Researcher: What is the target?

Modeller: It is RcsF from Shewanella, a protein of the Rcs stress response system. All the structures and changes in binding discussed here come from computation, with nothing measured at the bench.

Researcher: Here are the sequences.

Target: MRKYLGMSLMLLVVAGCSNLSFKTNVLENTQRTLYANTVELYTQDEIFRHQYQGLGEVDAVACQTSHHPNFVMPSFESLTKDLKLQTQKKGGNALVLHQCRDSNYAGCISYRECVGYAYAIEE

Starting minibinder: QPSYIYVYRIYRRDRLPEALEKLRKIADGGEEPEDLKIIEEFEADDYTYRTYVDDDGDEYRVFYAKNQ

Where is the site?

Modeller: It centres on the target strand from D59 to Q64 and the following loop, including T65, H68, F71 and P74. Around them lie Y105, Y111 and E113, and helices carrying E28, R32, L79 and D82.

Researcher: What does R to M at position 9 of the binder do?

Modeller: R9, in the first strand, rests against the target's D82, close to its R32. With methionine, predicted affinity increases, and the edit is kept. The binder shifts: M9 meets the target's C63, I10 reaches P74 and L79, and V7 pairs with the backbone of T65. Removing a positive charge near R32 probably helps.

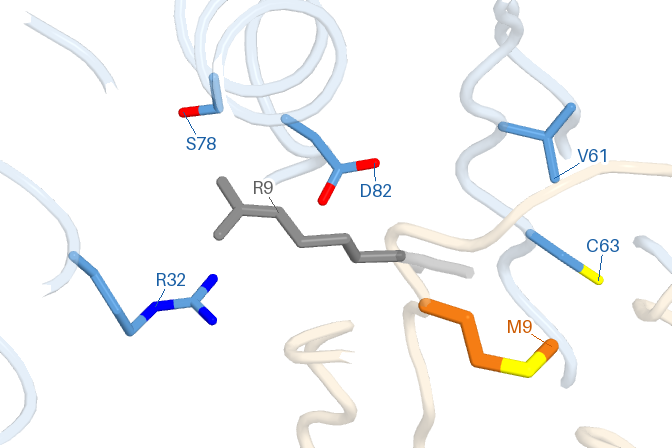
R to M at position 9 near target R32, C63 and D82, with the old side chain gray, the new one orange and target residues blue. Dashes in these pictures mark polar contacts in a single prediction; the text goes by what most predictions agree on, which may be fewer bonds.

Researcher: How about Y to N at position 8, I to M at 39 and Y to E at 47?

Modeller: These strand residues all touch the target: Y8 at F71 and P74, I39 around N25 and E28, and Y47 at H68 and N70. The prediction is about level, so none is kept. N8 only grazes C63, while M39 adds N29 and E47 hydrogen bonds to H68 and N70. Gains may offset losses.

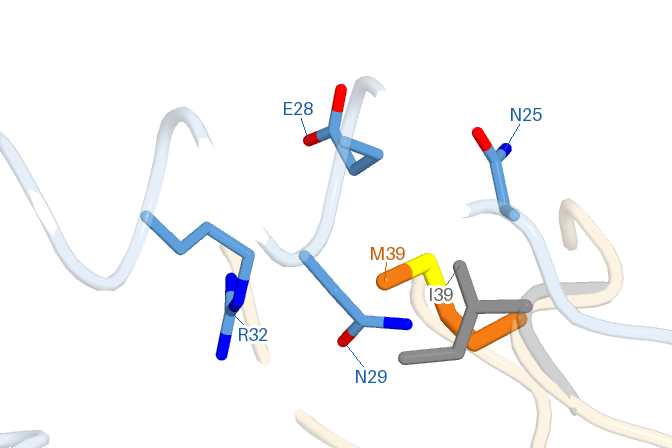
I to M at position 39, with target N25, E28, N29 and R32.

Researcher: And Y to A at position 11?

Modeller: Y11, in the first strand, pairs through its backbone with the target's V61. Alanine comes out ahead in the prediction and is carried forward. The pairing survives, so the ring seems dispensable, though the contacts don't explain the gain.

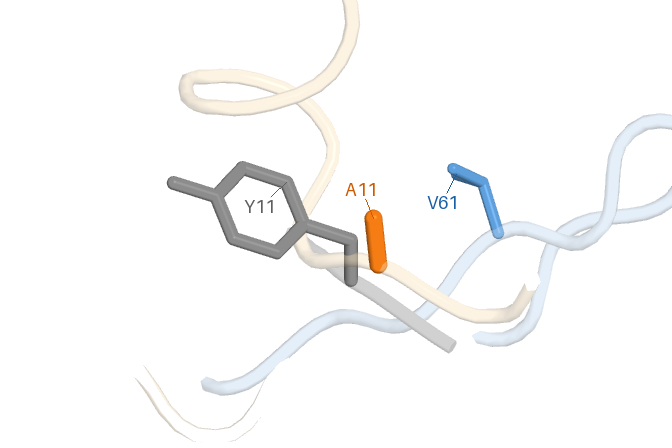
Y to A at position 11, beside target V61.

Researcher: What about L to H at position 16?

Modeller: L16, in the binder's first helix, sits against the target's V61, Y105 and Y111. Histidine is predicted to bind far worse, with no reliable placement of the binder. A polar ring probably suits this hydrophobic patch poorly.

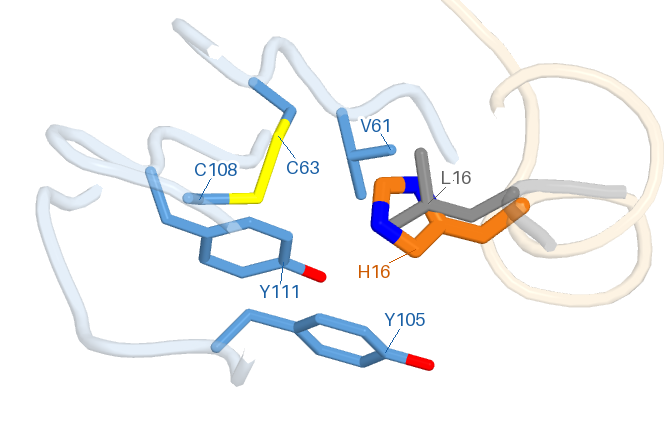
L to H at position 16, with target V61, Y105 and Y111.

Researcher: And L to Y at the same position?

Modeller: Tyrosine replaces the same leucine against V61, Y105 and Y111. It is strongly disfavored by the calculation, and L16 stays. Again the pose is uncertain, but the two results suggest that a rigid ring fits badly here.

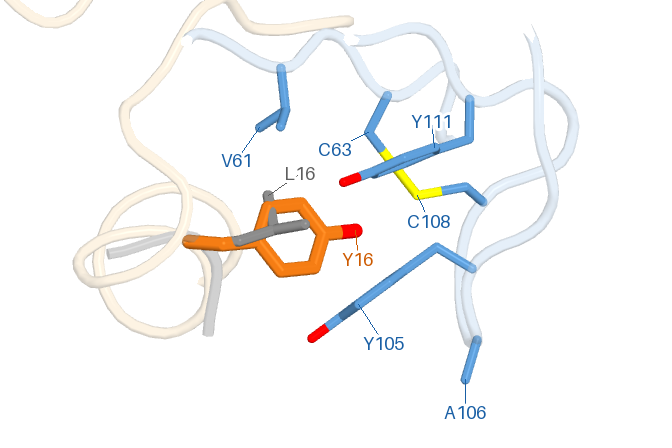
L to Y at position 16, with target V61, C63, Y105 and Y111.

Researcher: What happens with R to T at position 13 and F to M at 42?

Modeller: R13, in the first helix, lies on the target's V61, forms a salt bridge with E113 and has a backbone hydrogen bond with D59. F42, in the second strand, just brushes S21. Predicted affinity decreases sharply, and both edits are dropped. No dependable pose emerges. Short, branched threonine may cover V61 poorly, but the edits can't be separated.

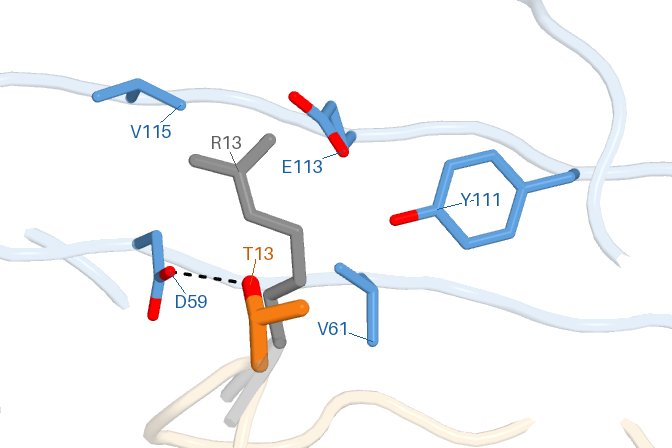
R to T at position 13, with target D59, V61 and E113.

Researcher: What about Y to F at position 4?

Modeller: Y4 is a loop residue with no lasting target contact. Predicted binding hardly moves, so tyrosine stays. F4 does touch the target's H67 and H68, apparently to little effect.

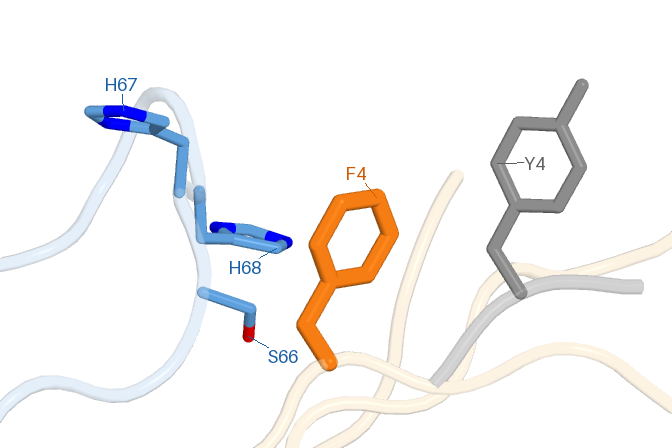
Y to F at position 4, with the old binder laid onto the new pose near target S66, H67 and H68.

Researcher: Suppose that edit comes with Y to E at position 8 and A to Q at 44?

Modeller: Of the old residues, only Y8 steadily touches the target, at F71 and P74. This variant comes out behind the best design so far in the prediction and is set aside. E8 keeps F71 but loses P74, while F4 and Q44 make no steady contact. The binder's M9 also leaves C63, and its K37 loses a salt bridge with E28. A charge on a nonpolar surface is a plausible cause, though not isolated here.

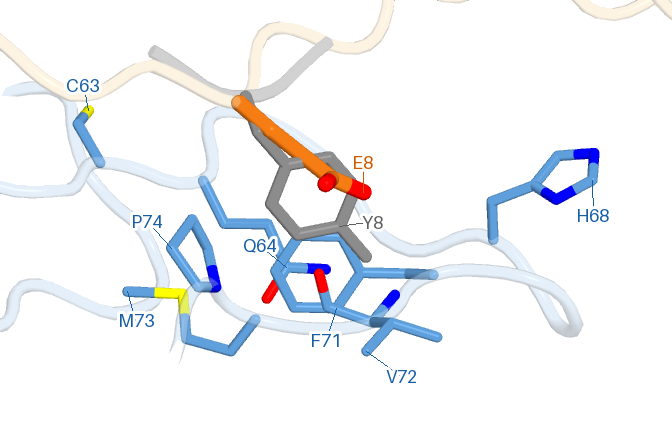
Y to E at position 8, with target F71 and P74.

Researcher: How about I to F at position 10, L to A at 16 and F to Y at 42?

Modeller: I10 sits against the target's P74, L79 and D82, L16 covers the V61 patch, and F42 skims S21. The combination is predicted to bind much worse and is not kept. The binder finds no convincing pose. Phenylalanine might crowd its site and alanine leave a gap, but neither can be singled out.

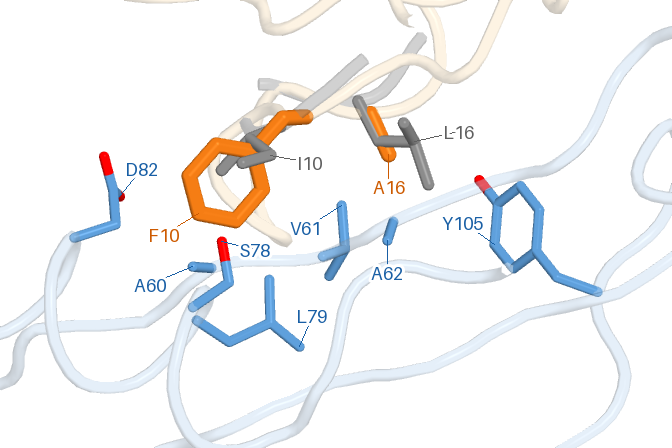
I to F at position 10 and L to A at 16, with target V61, L79, D82 and Y105.

Researcher: And Y to G at position 6 with A to Q at 44?

Modeller: Y6, in the first strand, leans on the target's H68, while A44, in the second, has no steady partner. The pair is favored by the calculation and joins the best design so far. G6 lightly touches S66, H67 and H68, and Q44 stays clear. Losing the ring may ease the approach to this loop, although either edit could be responsible.

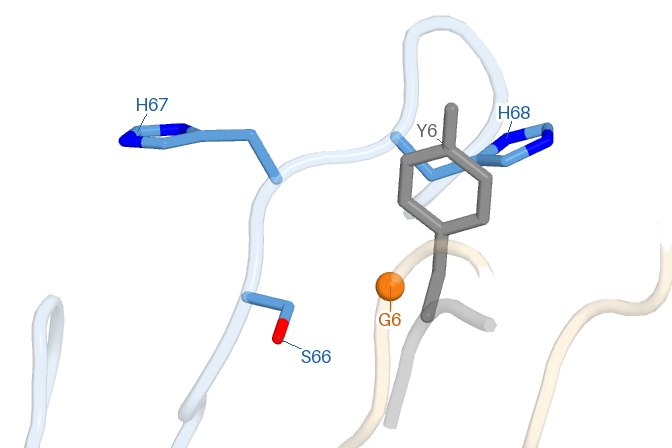
Y to G at position 6, with target S66, H67 and H68.

Researcher: What about L to M at position 16 and V to Q at 53?

Modeller: L16 now touches the target's V61 and Y105, and V53, in the third strand, grazes E28 and R32. Predicted affinity decreases, so neither edit is kept. M16 additionally reaches C63 and Y111, and Q53 hydrogen bonds to R32, but the binder's V7 loses a hydrogen bond to T65 and its I39 leaves E28. The longer side chains may gain local contacts at the expense of the overall fit.

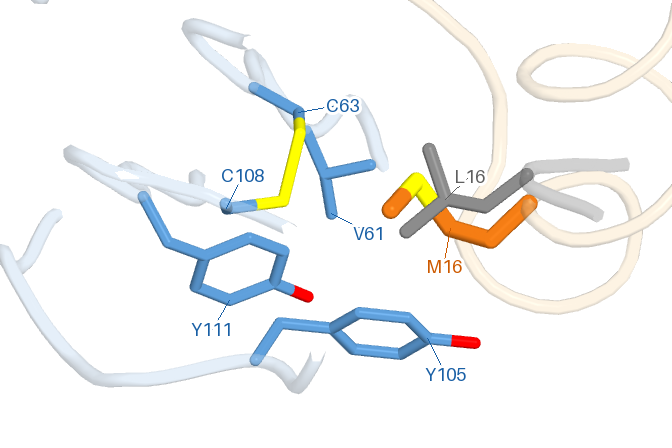
L to M at position 16, with target V61, C63, Y105 and Y111.

Researcher: What does Y to E at position 8 do alone?

Modeller: Y8 still lies on the target's F71 and P74. The calculation disfavors glutamate, and tyrosine remains. E8 touches both residues, while the binder's Y47 loses N70. Since the earlier variant with neutral asparagine held level, the charge may matter more than the missing ring, though that variant had other edits.

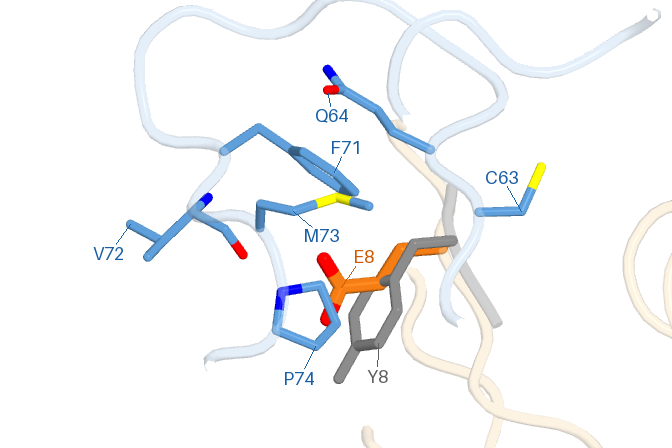
Y to E at position 8, with target C63, F71 and P74.

Researcher: How about E to S at position 43, D to N at 56 and F to Q at 63?

Modeller: E43, in the second strand, and D56, in a loop, have no steady target contact. F63, in the fourth strand, rests on the target's H68 and F71. This variant is predicted to bind better, and all three edits carry forward. Q63 hydrogen bonds to H68, N56 brushes K89, and S43 stays free. The binder's V7 now meets F71, and G6 gains a backbone hydrogen bond with T65. A polar partner may suit H68, but two negative charges also disappear, so the credit is uncertain.

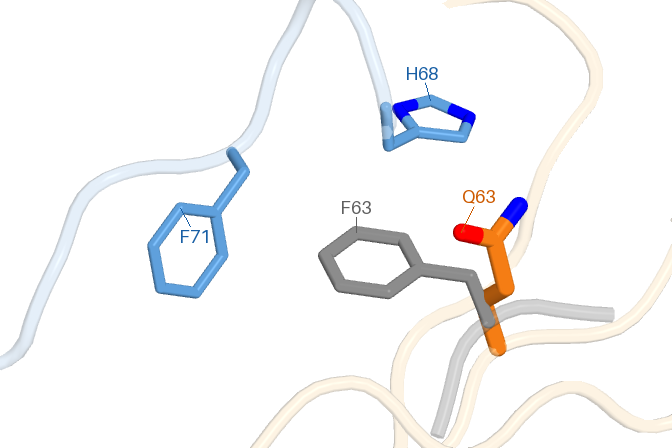
F to Q at position 63, with target H68 and F71.

Researcher: And V to I at position 7, I to V at 10 and Q to Y at 63?

Modeller: V7 pairs with the target's T65 and touches F71, I10 contacts A62, P74 and L79, and Q63 hydrogen bonds to H68. In the prediction the variant comes out behind, and it is dropped. I7 loses F71, V10 trades A62 for D82, and Y63 lies on H68 and F71 without the hydrogen bond. Any of these could contribute.

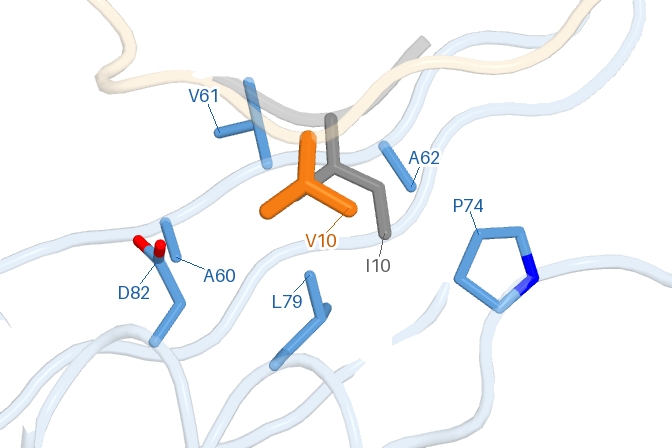
I to V at position 10, with target A62, P74, L79 and D82.

Researcher: What does Y to F at position 4 do in this background?

Modeller: Y4 still has no steady partner. Predicted affinity is essentially unchanged, and the edit is not adopted. F4 makes no lasting contact either, so the hydroxyl probably matters little.

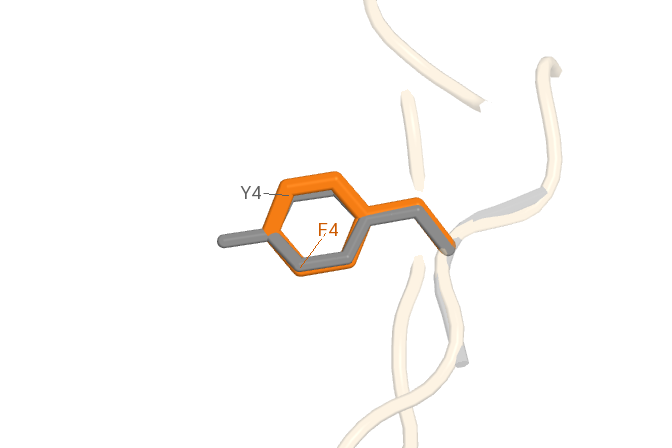
Y to F at position 4, with no target residue close enough to draw.

Researcher: And R to Q at position 13?

Modeller: R13 retains its contacts with the target's D59, V61 and E113. The calculation rates glutamine about equal, so arginine stays. Q13 keeps D59 and V61 and replaces the salt bridge with a hydrogen bond to Y111, suggesting that the charge is optional.

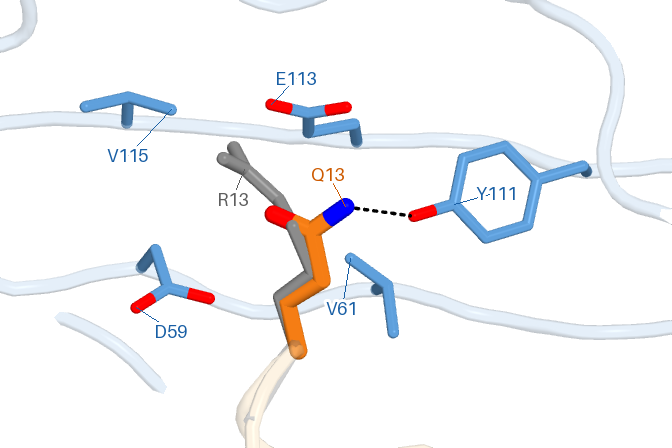
R to Q at position 13, with target D59, V61, Y111 and E113.

Researcher: Which design is best overall?

Modeller: The one carrying G6, M9, A11, S43, Q44, N56 and Q63. It is predicted to bind far better than the start, with a confidently modelled interface.

Its sequence is: QPSYIGVYMIARRDRLPEALEKLRKIADGGEEPEDLKIIEEFSQDDYTYRTYVDDNGDEYRVQYAKNQ

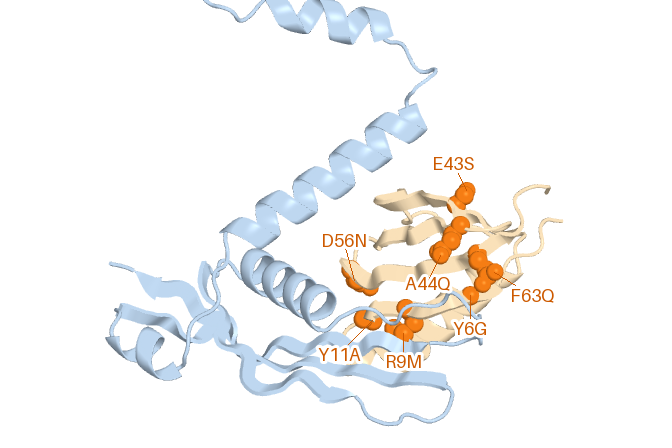
The final complex, with the target pale blue, the binder pale orange and side chains that differ from the start as orange spheres.

Researcher: What does this target want from a binder?

Modeller: The predictions favor a strand whose backbone at positions 7, 9 and 11 pairs with the target's T65, C63 and V61. Along it, they favor methionine over arginine at 9 and alanine over tyrosine at 11, with tyrosine at 8 and isoleucine at 10 covering the surface around P74. In the helix, leucine at 16 suits V61 and Y105, and position 13 accepts a long polar side chain, charged or not. Glycine at 6 and glutamine at 63 appear to suit the H68 loop, though neither was changed alone. The calculations argue against histidine or tyrosine at 16, glutamate at 8, and probably a positive charge near the target's R32.